# Refining a minibinder for a DUF3876 domain-containing protein

The target is a DUF3876 domain-containing protein from *Paraburkholderia*.

Target sequence: MAVCAIATAVALSGCGQRDGEQFLGKWENAKRKETVEITKNGDSFLVADTHPNFAFGGLQTDKIPATYQSGVLQVATGFGTMNIGYDKAHDLLLMPTMGGTAELTRVK

Starting binder sequence: QKKKKEAEDNKGFEETLKKAFKEIKQEAKKKKDGEEFLKILKIIKEKAEGGDISLLQFYAYLEKLIEKLKKSQ

Backbone model:
């Protein structure tokens, strides 16, 4: 008999925050001249941070894998784990700084 | 405050980066051509402490400096 393929396409879109999809996209902080692009990389994420290289000139892009866990993106490095946050009320990426956080706004 | 909780969540990473910075600085001091590295390290530290760069950027600078220190020999 005929299968209900129409309903499956809508139900399987997977749009939501259960798998960290709230982090996907481009983010910027104009004061810091920082752009962060977050994309999916299999079951994990890739964080691409582009900013001016004040030490050597030009622009620098650092690409680091991350894993979604309990509302944050966890970035594992050789110096430990860093957590990138998300403010749902204002749709802001929360990038850690020394003693605080920097807010980045989504780029459409 | 949500910012206070998230700062506490990253405190360990911040402290490890500070320790790594000190070790890199000591290695640069032992190099005959270390003066340029020390100038860059000072700028990076000041930018990080002032909140002008994120912990991710701080980490990325330290990784690049480690790589360059290896090549300076």
């Amino acid at each position: 008999m005929a299968v209900c393929a129409i309903a499956t396409a809508v139900a399987l879109s997977g749009c939501g925050q259960r798998d960290g999809e709230q982090f996907l996209g481009k983010w910027e902080n104009a004061k810091r001249k920082e752009t962060v692009e977050i994309t999916k990389n299999g079951d994990s994420f890739l964080v691409a941070d582009t900013h001016p290289n004040f030490a050597f000139g030009g622009l620098q892009t650092d690409k680091i894998p991350a894993t979604y866990q309990s509302g944050v993106l966890q970035v594992a490095t050789g110096f430990g784990t860093m957590n990138i946050g998300y403010d749902k009320a204002h749709d802001l990426l929360l990038m850690p700084t020394m003693g605080g956080t920097a807010e980045l706004t989504r780029v459409k | 405050q949500k910012k206070k909780k998230e700062a506490e969540d990253n405190k360990g990473f911040e402290e490890t980066l500070k320790k790594a910075f000190k070790e890199i600085k000591q290695e640069a001091k032992k190099k005959k051509d270390g003066e340029e590295f020390l100038k860059i390290l000072k700028i990076i530290k000041e930018k990080a402490e002032g909140g002008d760069i994120s912990l991710l950027q701080f980490y990325a600078y330290l990784e690049k400096l480690i790589e360059k220190l290896k090549k300076s020999q």

Every structure and every binding outcome described here was computed, and none was measured in a laboratory.

## E14A/S54T

The first candidate changed two binder residues. E14, on helix 1, lay against target M98 and hydrogen-bonded to the backbone of target G99. S54, in the loop before helix 3, only grazed target E34, D49, M95, P96 and T97.

In the prediction, E14A/S54T rendered the binder stickier toward the target, and it became the template. A14 merely brushed M98, while T54 settled against M95. Threonine's extra methyl group probably suits that greasy methionine, though the pair was not separated.

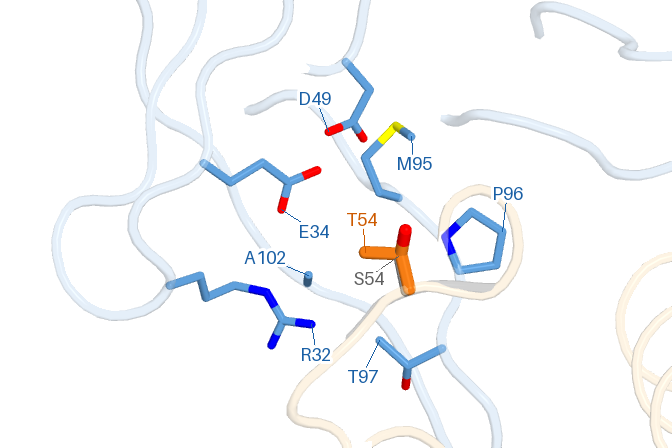
Close-up of S54T near target E34, D49 and M95, with the old side chain in gray, the new one in orange and the target's residues in blue. The close-ups each come from a single predicted structure, whose polar contacts are dashed; the text follows the consensus of the predictions, so the two can differ.

## T54E/Y61S

Next, T54, resting on target M95, became glutamate. Y61, on helix 3, became serine; the tyrosine had covered target H51, N53 and A55 and hydrogen-bonded to the backbone of P52 and F54.

The target was predicted to associate with the T54E/Y61S variant about as readily as with the template, which was kept. E54 touched M95 and A102 but sat near the like charges of target E34 and D49. S61 reached little beyond a light touch on F54 and Q60. The contacts do not explain why so much could go without a predicted cost.

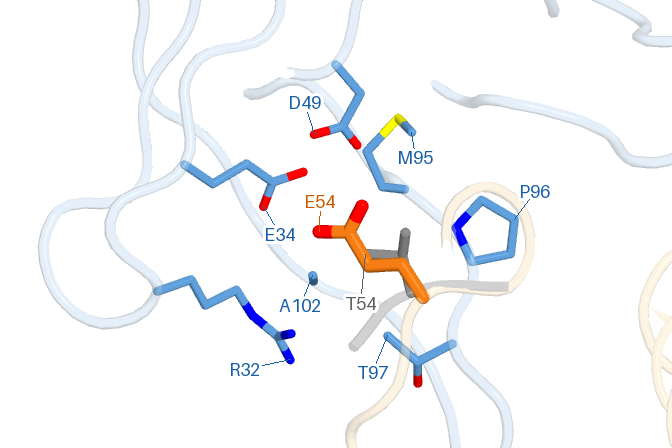
Close-up of T54E beside target E34, D49, M95 and A102.

## N10R/K47L

N10, on helix 1, hydrogen-bonded to the backbone of target N83 and lay against N83 and P96. K47, on helix 2, rested on target F54. Arginine and leucine were the replacements.

The predicted verdict on N10R/K47L was strongly reduced binding, so the template stood. R10 only skimmed M98 and G99, whereas L47 kept its place on F54. Losing the asparagine's hydrogen bond is a plausible cause, but K47L was never tested alone.

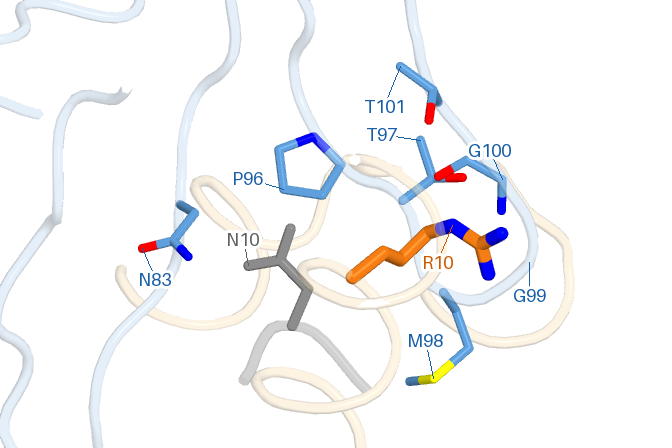
Close-up of N10R near target N83, P96, M98 and G99.

## K47M/Y59T

Here K47, on target F54, became methionine. Y59, on helix 3, became threonine; its ring had lain against target I64, T77 and F79.

By prediction, K47M/Y59T rendered the binder less sticky toward the target, and the template was retained. M47 still covered F54. T59 kept T77 and F79 but no longer met I64, perhaps because threonine is smaller and lacks an aromatic ring. K47M may have contributed too.

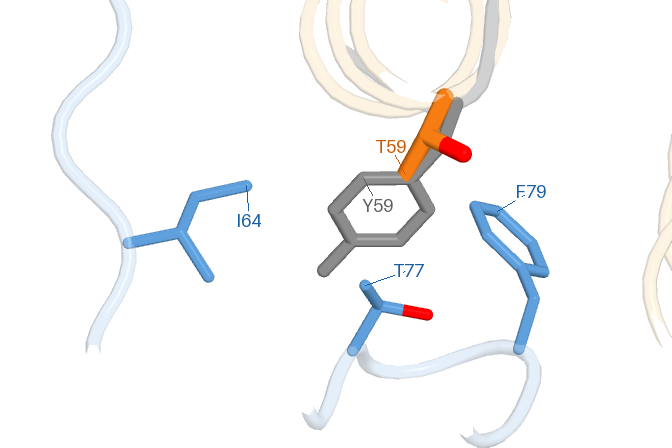
Close-up of Y59T near target I64, T77 and F79.

## K2P/D9E

K2, in the loop leading into helix 1, hydrogen-bonded to target S70 and lay against it. D9, near the start of helix 1, hydrogen-bonded to target N83. Proline and glutamate took their places.

The target was predicted to associate more readily with the K2P/D9E variant than with the template, so this design became the new template. P2 gave up S70 for a faint touch on G85 and L94, while E9 preserved the bond to N83. These contacts do not account for the gain, and neither replacement can claim it alone.

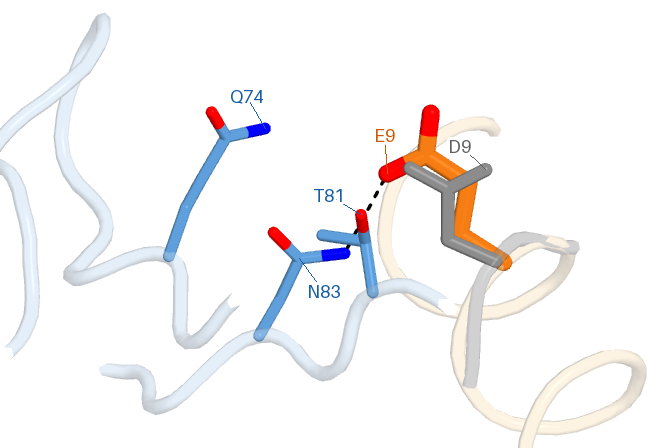
Close-up of D9E near target Q74, T81 and N83.

## T16W/Y61K

T16, on helix 1, rested on target F79 and became tryptophan. Y61, with its contacts to target H51, N53 and A55 and its hydrogen bonds to the backbone of P52 and F54, became lysine.

The predicted verdict on T16W/Y61K was reduced binding, and the template did not change. W16 stayed on F79. K61 formed a hydrogen bond with Q60 in place of the tyrosine's whole set. That loss may matter, yet Y61S had lost much the same set without a predicted penalty, so the bulky tryptophan is equally suspect.

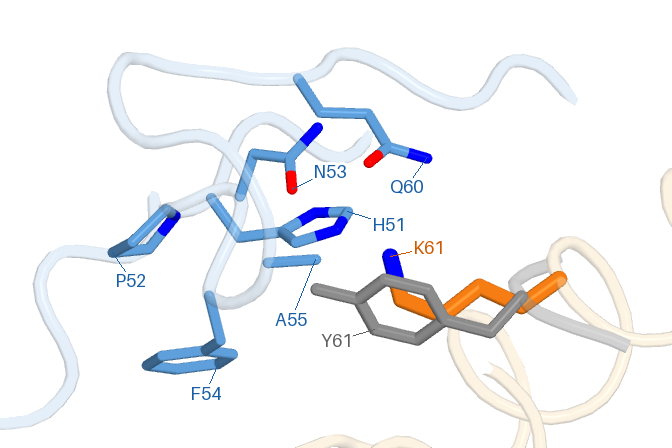
Close-up of Y61K near target H51, P52, F54 and Q60.

## L55F/F58L

Both residues sit on helix 3. L55 lay against target P96, T97 and M98 and shared a backbone-to-backbone hydrogen bond with P96. F58 covered target M98. The two became phenylalanine and leucine.

In the prediction, L55F/F58L rendered the binder far less sticky toward the target, leaving the template in place. F55 kept every earlier contact and added M82, and L58 remained on M98. Contacts alone therefore do not explain the drop; the changes in side-chain size may have fitted poorly.

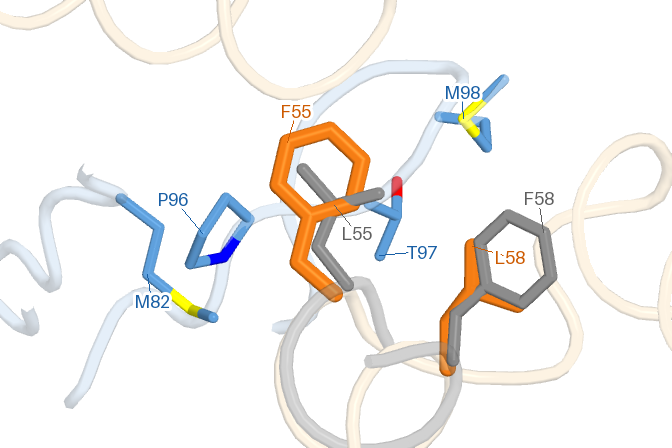
Close-up of L55F and F58L near target M82, P96, T97 and M98.

## T16S/A60V

T16, on target F79, became serine. A60, on helix 3, rested on target D62 and became valine.

The target was predicted to associate with the T16S/A60V variant about as readily as with the template, which stayed. S16 kept F79 and added a hydrogen bond to its backbone, and V60 kept D62. The similar outcome fits two modest changes in size that preserved the main contacts.

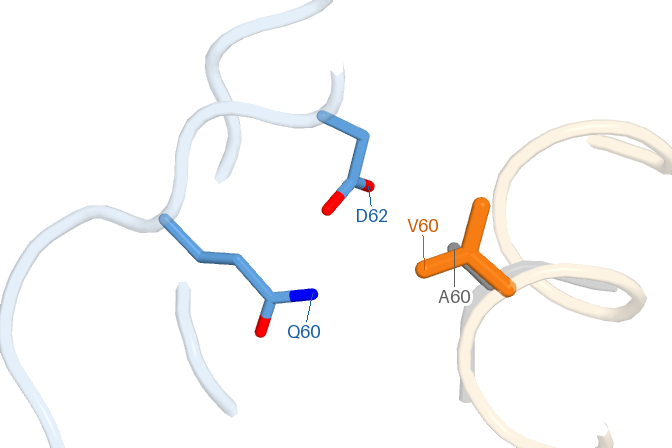
Close-up of A60V near target Q60 and D62.

## E49Q/I53P

E49, at the end of helix 2, scarcely met target M98. I53, in the following loop, lay against target F54. They became glutamine and proline.

The predicted verdict on E49Q/I53P was reduced binding, and the template was kept. P53 held F54, reached M98 and formed a backbone-to-backbone hydrogen bond with it; Q49 touched nothing on the target. Hydrogen bonds from G51 to R32, from Q57 to D49 and from Y61 to the backbone of P52 disappeared, and their combined loss may have outweighed the gains.

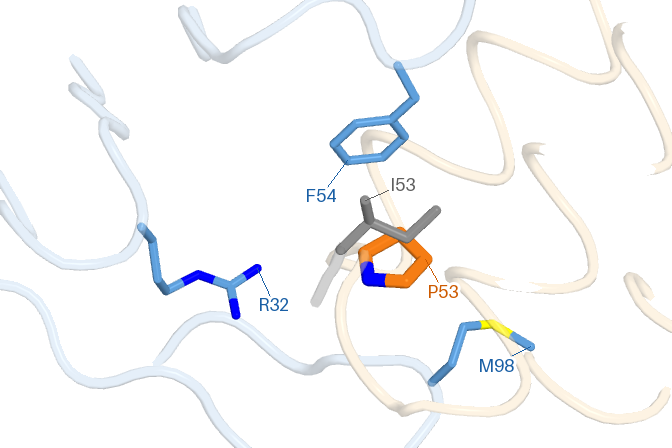
Close-up of I53P near target R32, F54 and M98.

## G12K/E67K

G12, on helix 1, and E67, on helix 3, both lacked a lasting contact with the target. Each became lysine.

By prediction, G12K/E67K rendered the binder neither more nor less sticky toward the target, so the template was unchanged. Neither lysine found a partner. Charge placed away from the interface probably had little to act on.

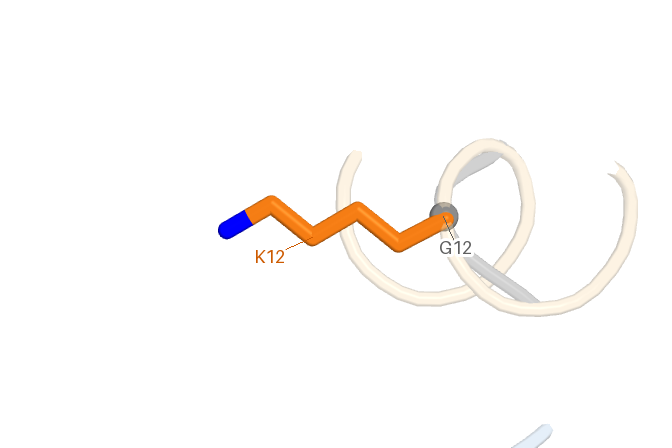
Close-up of G12K, with no target residue near enough to be drawn.

## A14K/G51V

A14 made only slight contact with target M98. G51, in the loop after helix 2, gave a backbone hydrogen bond to target R32. Lysine and valine replaced them.

The target was predicted to associate much less readily with the A14K/G51V variant than with the template, which remained. K14 lay against M98 and hydrogen-bonded to its backbone, but V51 only grazed R32. The missing G51 bond may have hurt; T54E/Y61S had lost it without a predicted cost, however, so it is unlikely to be the whole story.

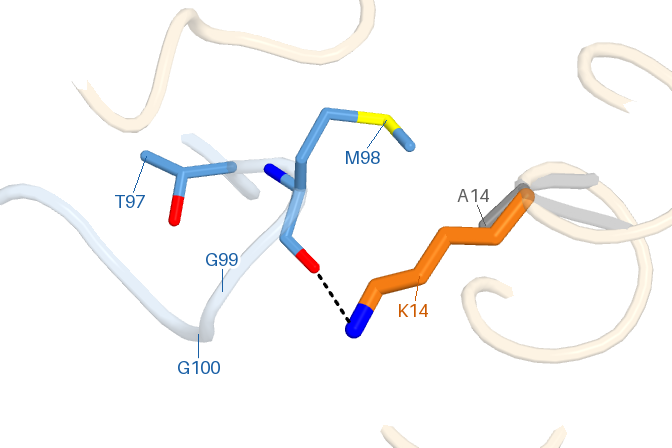
Close-up of A14K near target T97, M98 and G99.

## K18V/K29E

K18, on helix 1, rested on target M98. K29, farther along that helix, had no partner on the target. The replacements were valine and glutamate.

The predicted verdict on K18V/K29E was essentially unchanged binding, and the template held. V18 stayed on M98, a nonpolar surface that can accept valine as well as lysine's carbon chain. E29 remained out of contact.

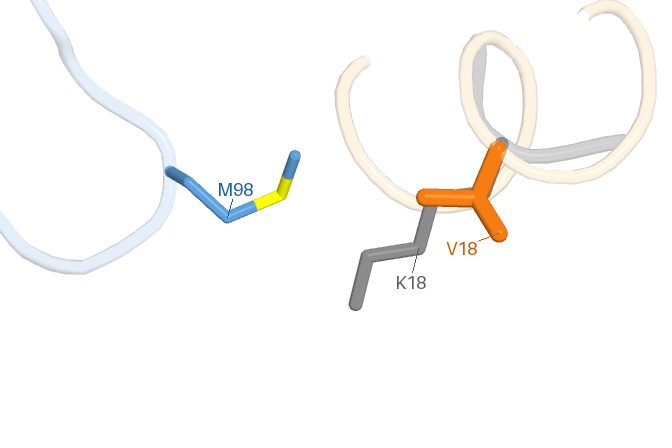
Close-up of K18V near target M98.

## T16S/K68I

T16 lay against target F79, and K68, toward the end of helix 3, against target F56. They became serine and isoleucine.

In the prediction, T16S/K68I rendered the binder about as sticky toward the target as before, and the template was retained. S16 again kept F79 and hydrogen-bonded to its backbone. I68 let go of F56, which suggests that K68's contact there contributed little.

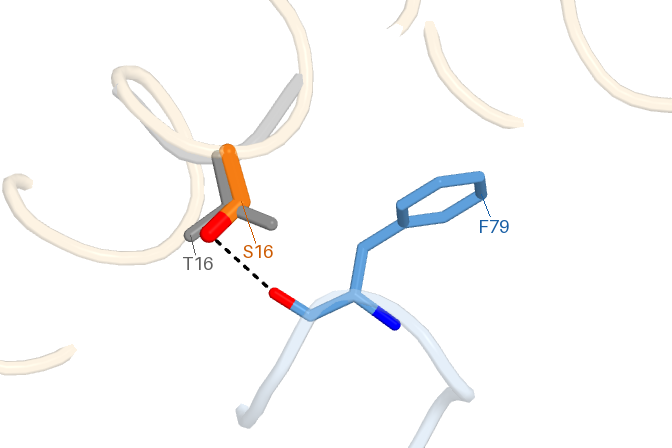
Close-up of T16S near target F79.

## E63L/K68V

E63, on helix 3, rested on target F79, and K68 on target F56. Leucine and valine took over.

The target was predicted to associate with the E63L/K68V variant about as readily as with the template, which was kept. L63 only brushed F79, and V68 missed F56. Both contacts seem to lie at a forgiving edge of the interface.

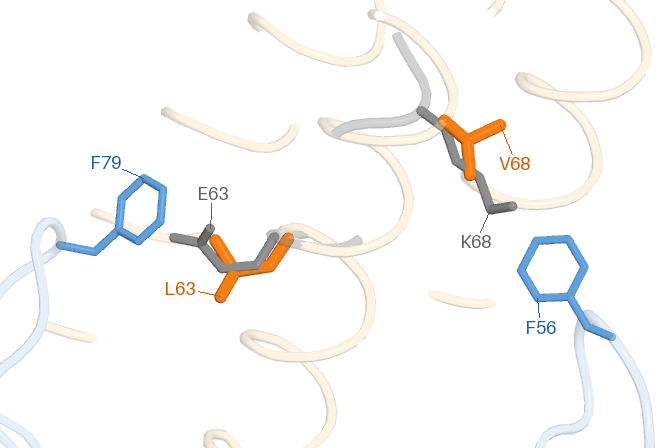
Close-up of E63L and K68V near target F56 and F79.

## T16S/K64E

T16, on target F79, became serine once more. K64, on helix 3, lay against target Q60 and hydrogen-bonded to it; glutamate reversed its charge.

The predicted verdict on T16S/K64E was nearly unchanged binding, so the template stayed. S16 behaved as before, while E64 left Q60 for F56. Since glutamine is uncharged, the lysine's positive charge may not have been essential there.

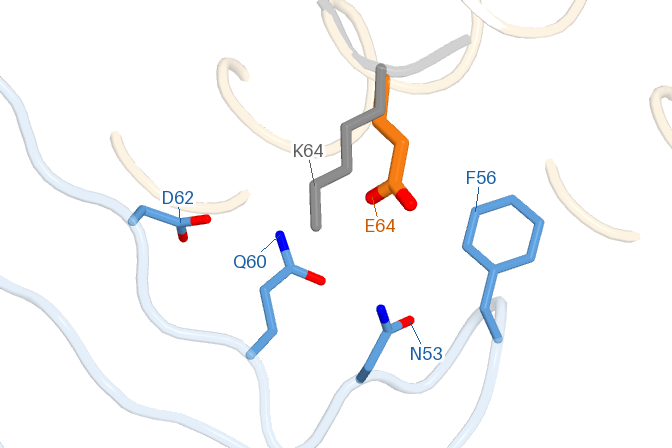
Close-up of K64E near target F56, Q60 and D62.

## A20W/K68L

A20, on helix 1, touched target F79, and K68 touched target F56. Tryptophan and leucine were the replacements.

By prediction, A20W/K68L rendered the binder neither clearly more nor clearly less sticky toward the target, and the template was unchanged. W20 stayed on F79 and L68 on F56, but L17 lost F79. The large aromatic ring may simply have taken over surface that L17 had covered.

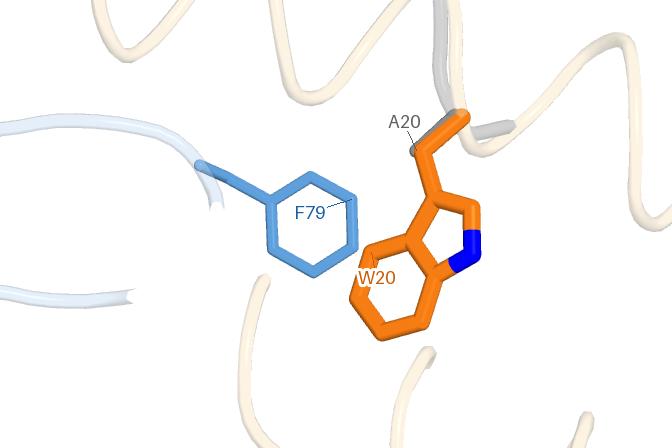
Close-up of A20W near target F79.

## Q1R/A20V

Q1, at the start of the chain, shared a backbone-to-backbone hydrogen bond with target Y86. A20 rested on target F79. They became arginine and valine.

The target was predicted to associate with the Q1R/A20V variant about as readily as with the template, which was kept. R1 retained the backbone bond and added a salt bridge with D87, while V20 stayed on F79. The opposite charges paired, but apparently with little net benefit.

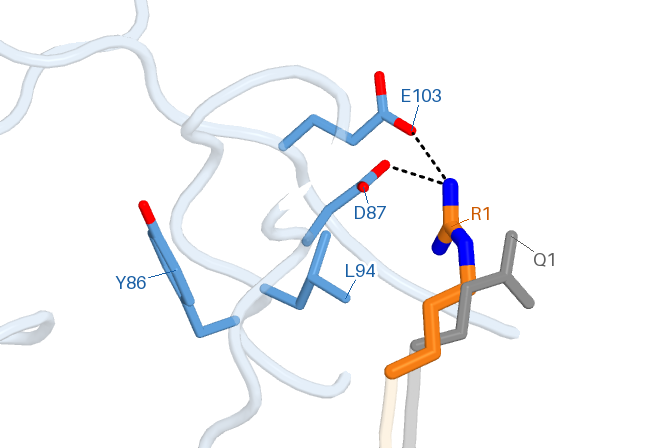
Close-up of Q1R near target Y86 and D87.

## The best design overall

The best design was the template set by K2P/D9E, which also carried E14A/S54T. It was predicted to bind far better than the starting design.

Final binder sequence: QPKKKEAEENKGFAETLKKAFKEIKQEAKKKKDGEEFLKILKIIKEKAEGGDITLLQFYAYLEKLIEKLKKSQ

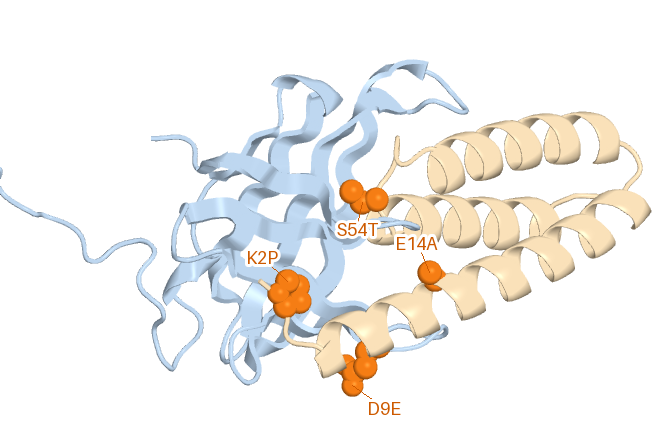
The whole final complex, with the target in pale blue, the binder in pale orange and the side chains that differ from the start as orange spheres.

## What this target wants from a binder

The predictions favor a nonpolar core on helix 3. L55, L56 and F58 met target M82, M95, P96 and M98, and exchanging the sizes of L55 and F58 was costly. An aromatic residue at 59 appears useful against I64, T77 and F79, though Y59T was tested only alongside K47M.

On helix 1, they favor a compact polar side chain at 10 that can hydrogen-bond to the backbone of N83, and an acidic one at 9. F79 accepted threonine or serine at 16 and alanine, valine or tryptophan at 20; tryptophan at 16 remains doubtful.

Near M95, threonine at 54 looked best, but glutamate was tolerated in its pair. Small alanine at 14 was part of an improvement, whereas lysine there came with a large loss shared with G51V. It seems prudent to keep G51 and I53, and to be wary of replacing K47, since both attempts coincided with losses. Position 61 is unresolved.

Positions 12, 18, 29, 60, 63, 64, 67 and 68 seemed forgiving. Contact alone was a poor guide: several new contacts brought no predicted gain.